# Designing a minibinder for a bacterial DUF3152 domain-containing protein

The target was a bacterial DUF3152 domain-containing protein.

Target sequence: MAEPETTQCIAAPPRTIGYQVRTRGGVTSDLPTFTSRVAATLGDPRGWAAGNITFERVPRGGDFTLWLAAPAAVAEFSSGCSAQYSCRVGSHVIINDSRWQKATPAWRQAGGSLRNYRHMVINHEVGHFLGLGHRACPGEGRAAPVMMQQSISLDGCRFQPWPLPGEIERVTRARPGS

Starting binder sequence: MLSKAEKHAIAYAKAMDADLKEDSTEEIINEIKMYIGILEAALGSNPEKYGYLIKALKKLLKKYEKKLKNE

Predicted structure:
Amino acid sequence: MAEPETTQCIAAPPRTIGYQVRTRGGVTSDLPTFTSRVAATLGDPRGWAAGNITFERVPRGGDFTLWLAAPAAVAEFSSGCSAQYSCRVGSHVIINDSRWQKATPAWRQAGGSLRNYRHMVINHEVGHFLGLGHRACPGEGRAAPVMMQQSISLDGCRFQPWPLPGEIERVTRARPGS
Amino acid sequence: MLSKAEKHAIAYAKAMDADLKEDSTEEIINEIKMYIGILEAALGSNPEKYGYLIKALKKLLKKYEKKLKNE
């Protein structure tokens, strides 16, 4: 009698998500540096890659476009975007060039570095693309979920540039059994 | 041979260490402690995965605590 093979639980292959990098408006950040730092964040085992995801930069197409955009151009993508922050609209992940260069006052006042802000903003906007909505601070002194609007305020949370375990689990593809 | 969880924990700590070298030693220590706390809160949900991560980060923490004493 043949063994059934339809439900064998083997390691699910990583979900591959392709993205292209584009600019909009008069950006002043160094594009090669932006591109390399995005790839480093998206490939980091602390980030969404821990959810069984491989991100690949492609020259055209892909599952989303990662924009580096001048502040006024960010606001033009949707009425829900502002010139003050980064934004996500459908398959557009939009990083505000001014925030990329300076972070925000709230982030700096919390002691966050620009390096960590760049990790946070990439992870936050890509998290929206992955289907996650905003989260609130879970309590004074607690680690902020990466999906908290940390550019605006920390509400007593400690800043957190990387997704929390619960956020990773929400994007994780199914794993095989034995 | 190292398990997938052990390999992941090693990679996690190496990525964190490489990324943190631009920060002050005190900032590095505080960040590692915060991550250990986050992982400890999640330990029950996957003891093998988070146990290896915590172990790797505690080793990294000791490295930087020693560095701070020598500064």

All structures and binding effects described here were computed, and experiments would be needed to confirm them.

## Around the target's Pro45, Arg46 and Arg115

The starting design served as the reference, the best design so far, on which each variant was built and against which it was compared. The first substitution was A15L, in the binder's first helix, where Ala15 rested against Pro45 in a target loop. Predicted affinity decreased sharply. The complex could not be modelled reliably, so there were no new contacts to inspect. Alanine's side chain is only a methyl group, and a plausible reading is that the helix lay too close to Pro45 to accommodate leucine.

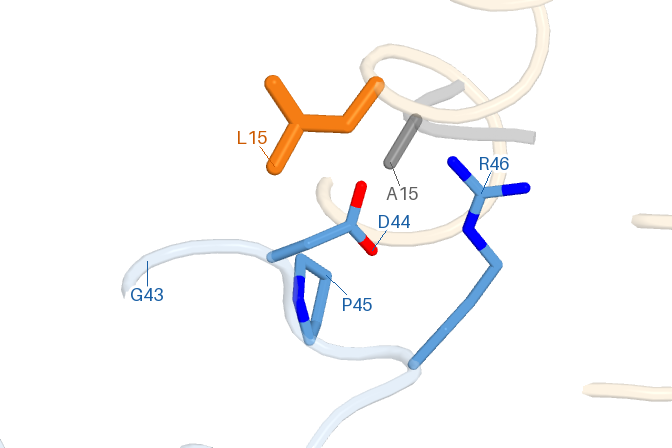
A15L beside target Asp44, Pro45 and Arg46, with the old side chain in gray, the new one in orange and target residues in blue. Here and below, any dashes link polar atoms that lie close in one sampled model; the text counts only contacts that most of the models share.

The next variant combined Y12D and D23Y. The binder's Tyr12, also in the first helix, lay against target Arg46, while Asp23, in the following loop, formed a salt bridge with target Arg115. This variant was expected to be a much weaker binder, and it had no dependable binding arrangement. Aspartate might seem a natural partner for Arg46, but it lacks the broad ring on which an arginine can lie. Meanwhile, tyrosine at position 23 removed a charge facing Arg115. Either loss, or both, could have been responsible.

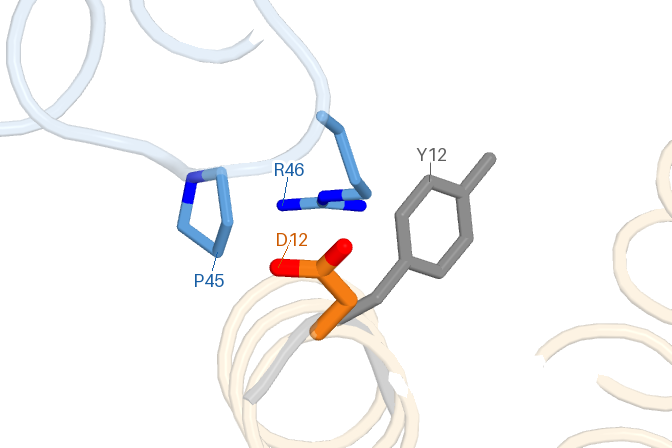
Y12D near target Pro45 and Arg46, with the variant superimposed on the reference pose.

D23M was then paired with I38Q. Besides the Asp23 salt bridge, this involved Ile38 in the binder's second helix, which nestled against target Ala143, Leu164 and Pro165. The pair was computed to be strongly unfavorable, and the binder's placement became uncertain. Methionine cannot form a salt bridge, and glutamine brings a polar amide to a nonpolar patch. Both were plausible costs, but their effects could not be separated.

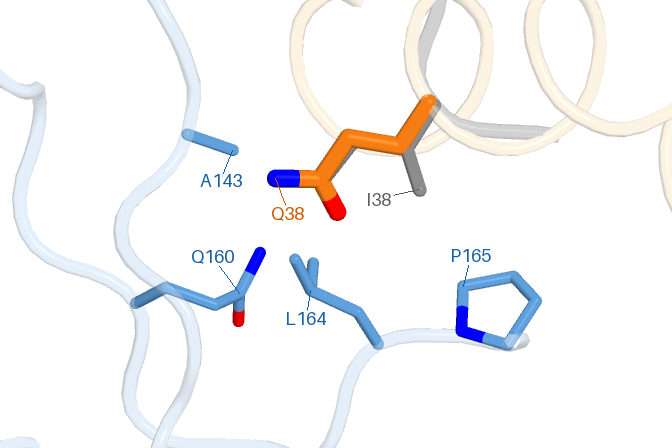
I38Q near target Ala143, Gln160, Leu164 and Pro165, with the variant superimposed on the reference pose.

## Along the binder's first and second helices

G37S added a small side chain in the second helix, where Gly37 had no consistent contact with the target. Predicted affinity was essentially unchanged, and the reference was retained. Ser37 did not engage the target either, which probably explains why the substitution mattered so little.

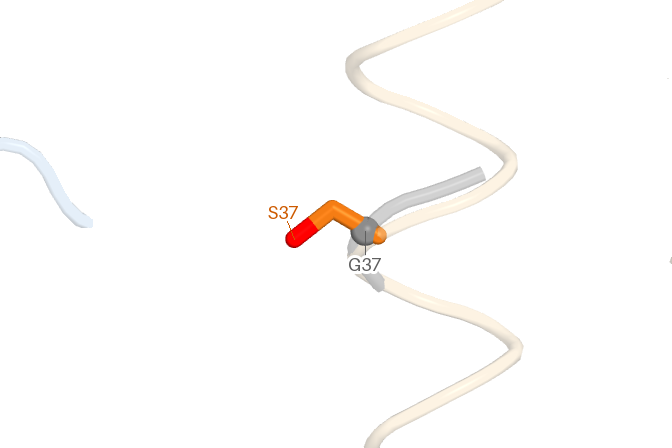
G37S in the binder, with no target residue close enough to be drawn.

Another variant joined A15D with N30Y. Ala15 was the binder's small contact with target Pro45, and Asn30, in the second helix, only grazed target Arg158. Together the substitutions were computed to be highly unfavorable, leaving no trustworthy model of the complex. A charged carboxylate pressed against a proline ring would be costly, consistent with the earlier suggestion of a tight fit at position 15. The bulky Tyr30 could also have contributed.

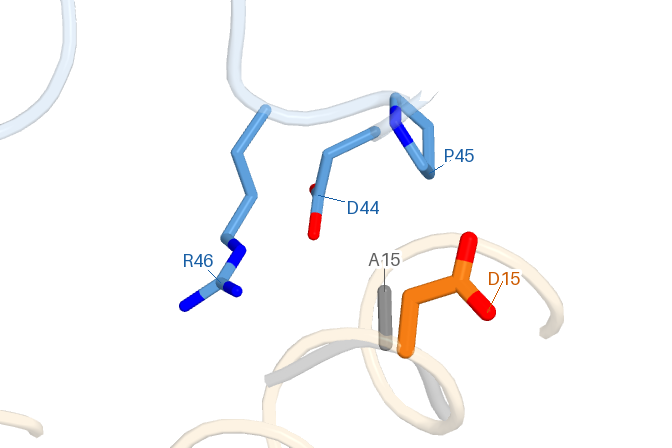
A15D near target Asp44, Pro45 and Arg46, with the variant superimposed on the reference pose.

M16Y replaced a first-helix methionine that leaned on target Arg46. The result was expected to be a far weaker binder, and its position on the target could not be established. Although aromatic rings often pair well with arginine, this site may have needed methionine's slim, flexible chain. None of the substitutions so far was carried forward.

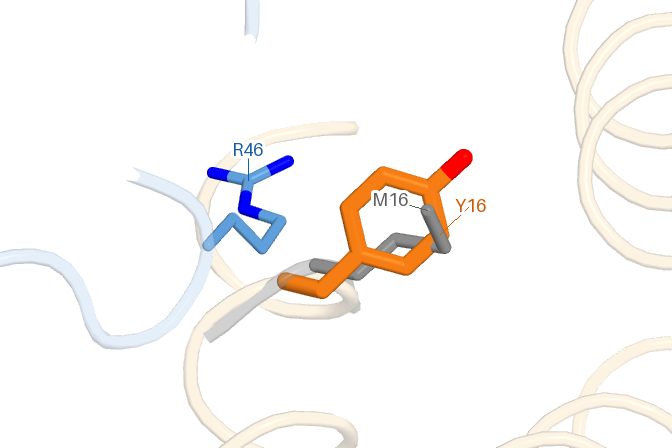
M16Y near target Arg46, with the variant superimposed on the reference pose.

## The target's Ala143 and the stretch from Arg158 to Pro165

M34Y made the same chemical exchange in the second helix, where the binder's Met34 lay against target Arg158. Predicted affinity increased, and this variant became the reference. Tyr34 kept the Arg158 contact, reached target Ala143 and formed a hydrogen bond to the backbone of target Phe159. In the binder's first helix, His8 also gained contact with target Ala50, and Ala11 with Pro45. Tyrosine probably suited this site because the loop offered both a surface for its ring and an accessible backbone group for its hydroxyl. The opposite results at positions 16 and 34 showed how much a substitution depends on its surroundings.

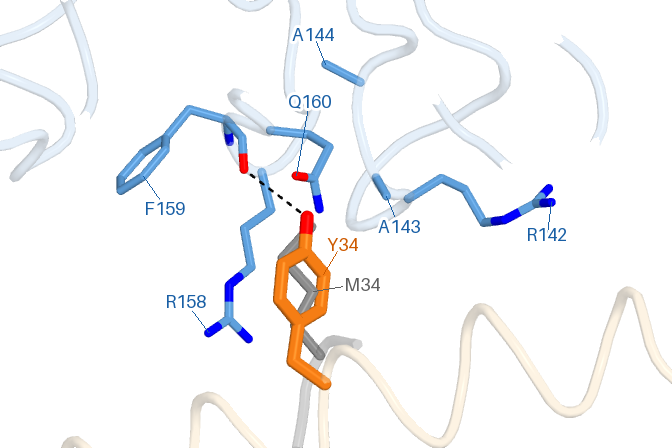
M34Y among target Arg142, Ala143, Ala144, Arg158, Phe159 and Gln160.

With Tyr34 in place, I38L altered the binder residue that touched target Ala143, Leu164 and Pro165. A large decrease in predicted affinity followed, and Ile38 was kept. Leu38 retained only the Leu164 contact, and the recently gained contacts of His8 with Ala50 and Ala11 with Pro45 disappeared. Leucine has the same atoms as isoleucine but branches farther from the backbone. In this particular background, that shape apparently fitted the patch less well.

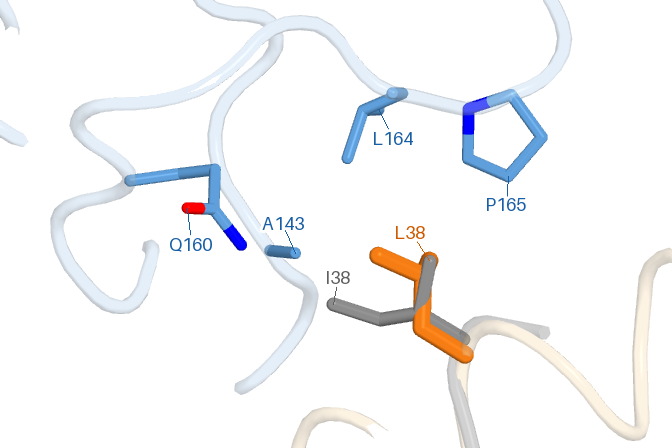
I38L beside target Ala143, Gln160, Leu164 and Pro165.

## The surface around Arg46 and His119

D19Q and Y35M were introduced together. The binder's Asp19, in the first helix, lay against target Arg46, formed salt bridges with Arg46 and Arg115, and hydrogen-bonded to His119. Its backbone also hydrogen-bonded to Arg115. Tyr35, in the second helix, touched target Gln160 and Trp162 and hydrogen-bonded to Gln160. The double variant was expected to be a much weaker binder, and no credible complex emerged. Glutamine removed the charge between the arginines, while methionine removed both a ring and a hydroxyl, so neither could be singled out.

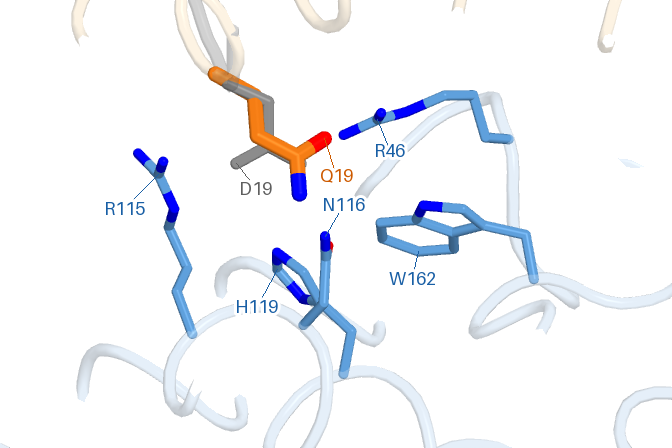
D19Q near target Arg46, Arg115, Asn116, His119 and Trp162, with the variant superimposed on the reference pose.

A15P returned to the binder alanine facing target Pro45. It was computed to be very unfavorable. Pro15 still touched Pro45, as the binder's Tyr12 now did, and binder Glu31 gained a salt bridge with target Arg115 and a hydrogen bond to Asn116. However, His8 lost contact with Pro45 and Ala50, and Ala11 with Pro45. Proline lacks the backbone hydrogen needed for regular helical bonding, so it may have distorted this closely fitted helix. All the replacements tried for Ala15 were consistent with a need for a small, helix-friendly residue.

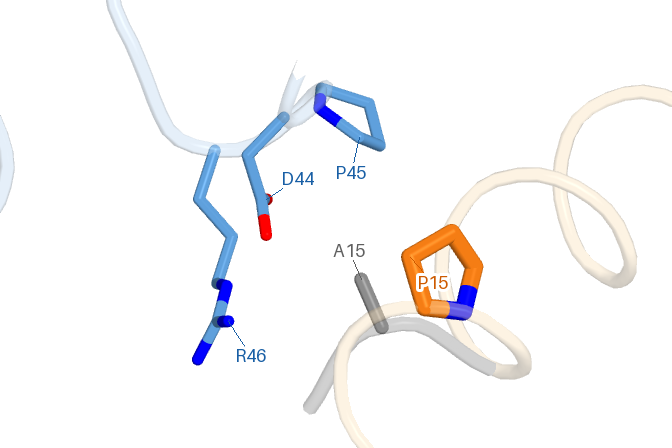
A15P beside target Asp44, Pro45 and Arg46.

D19T changed the binder's Asp19 alone, at the center of its network with target Arg46, Arg115 and His119. Predicted affinity fell steeply, so the M34Y design remained the reference. Thr19 made only a hydrogen bond to Arg46, and the binder shifted on the target. Binder Glu31 again engaged Arg115 and Asn116, and Tyr34 settled against target Phe159. At the same time, His8 left Pro45, Tyr34 left Ala143, and Tyr35 lost its hydrogen bond to Gln160. A neutral hydroxyl apparently could not stand in for a carboxylate between positively charged side chains.

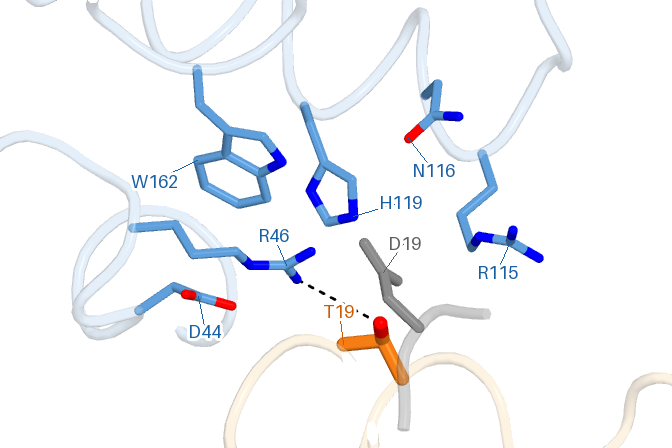
D19T among target Asp44, Arg46, Arg115, Asn116, His119 and Trp162.

## Near the target's Arg158, Pro165 and Arg115

N30D exchanged an amide for a carboxylate at the second-helix position that just brushed target Arg158. This variant was expected to be a stronger binder, and it became the reference, carrying both M34Y and N30D. Asp30 formed a salt bridge with Arg158, and the binder's Tyr34 gained a hydrogen bond to the backbone of the same arginine, although His8 lost its contact with target Ala50. The likely benefit was a complementary charge added with almost no change in size.

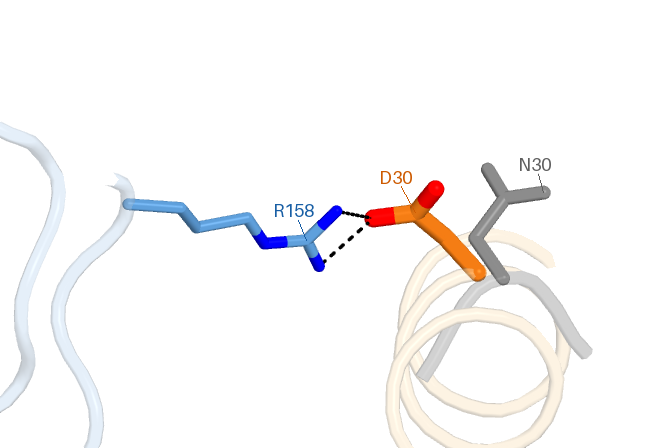
N30D beside target Arg158.

L39F enlarged a second-helix residue that made only glancing contact with target Pro165. The substitution was computed to be roughly neutral and was not kept. Phe39 did sit against Pro165, and binder Ala15 gained contact with target Arg46, but Tyr35 no longer rested on target Trp162. The gains and the loss may simply have balanced.

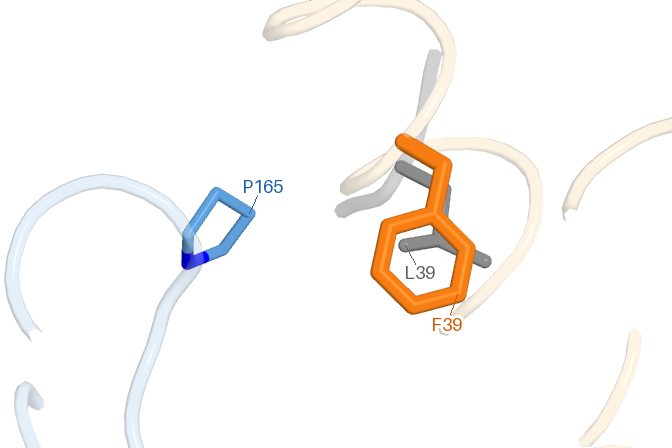
L39F beside target Pro165.

The next variant combined D23E with I38L. The binder's Asp23 formed the loop salt bridge to target Arg115, and Ile38 occupied the patch of target Ala143, Leu164 and Pro165. Predicted affinity increased, and both substitutions entered the reference. Glu23 preserved the salt bridge, while Leu38 now lay against Ala143 and Arg158. Binder Asp19 gained packing against target His119, and Glu31 engaged Arg115 and Asn116. In exchange, Asp19 lost its backbone hydrogen bond to Arg115, and Asp30 and Glu31 both lost salt bridges to Arg158.

Leu38 had been strongly unfavorable in the earlier prediction, but it now had Glu23 and Asp30 for company. Glutamate's longer reach may have allowed a slightly different seating that suited leucine. D23E was never tried alone, however, so neither substitution could be given the credit. Nor did Glu31's new contacts explain the result by themselves, since they had also appeared with A15P and D19T.

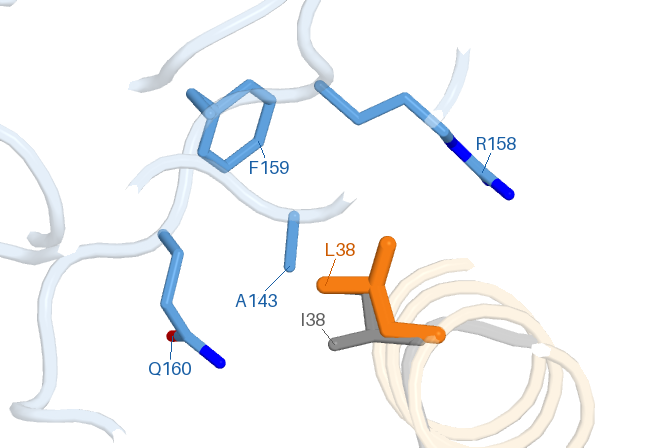
I38L near target Ala143, Arg158, Phe159 and Gln160, with the previous binder superimposed on the new pose.

D19W placed a large aromatic side chain where the binder's Asp19 formed salt bridges with target Arg46 and Arg115, packed against Arg46 and His119, and hydrogen-bonded to His119. It was computed to be severely unfavorable, with no reliable bound arrangement, and the reference stood. Tryptophan removed the negative charge and probably crowded the site. Loss of that charge was common to every replacement tried at position 19.

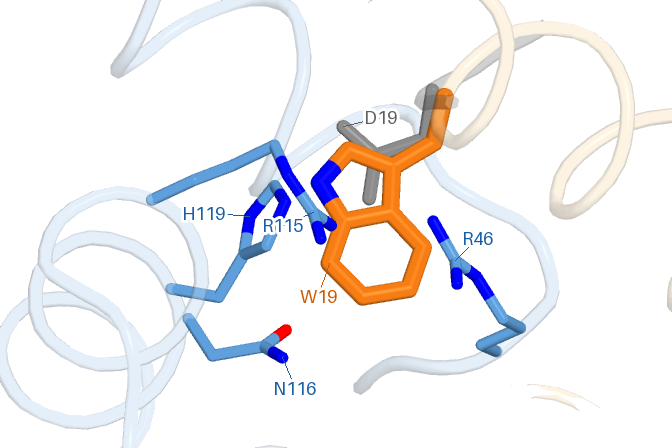
D19W near target Arg46, Arg115, Asn116 and His119, with the variant superimposed on the reference pose.

## The interface as a whole

The best design overall carried D23E, N30D, M34Y and I38L. It was expected to be a much stronger binder than the starting design, and its interface was modelled with confidence.

Final binder sequence: MLSKAEKHAIAYAKAMDADLKEESTEEIIDEIKYYIGLLEAALGSNPEKYGYLIKALKKLLKKYEKKLKNE

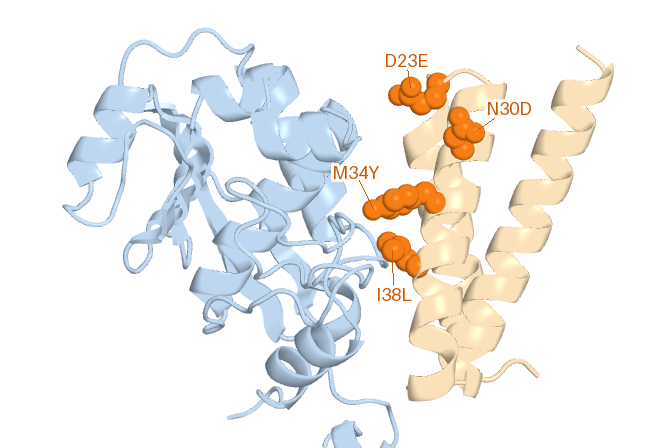
The final complex, with the target in pale blue, the binder in pale orange and the side chains that differ from the start as orange spheres.

The predictions favored a binder that met the target's arginines with acidic side chains. The clearest case was Asp19, which linked target Arg46, Arg115 and His119. Binder Glu23 and Glu31 also paired with Arg115, and Glu31 hydrogen-bonded to Asn116. Aspartate at position 30 was favorable when introduced, although its salt bridge to Arg158 did not persist.

Around target Pro45, the predictions favored a close approach, with small Ala15 accompanied by Ala11 and by His8, which hydrogen-bonded to the proline's backbone. Binder Tyr12 covered Arg46. Across the interface, tyrosine suited position 34, packing against target Arg158 and Phe159 and bonding to the Phe159 backbone. Binder Tyr35 and Tyr50 rested on target Pro161 and Pro165, respectively. Position 38 appeared to need a nonpolar side chain near Ala143, with the choice of isoleucine or leucine depending on the rest of the binder.

The computed results argued against bulk or proline at position 15, tyrosine at position 16 and any loss of charge at position 19. Less certainly, because they came from paired substitutions, they also argued against charge at position 15 and uncharged residues at position 23. Serine at position 37 and phenylalanine at position 39 were tolerated but brought no predicted gain.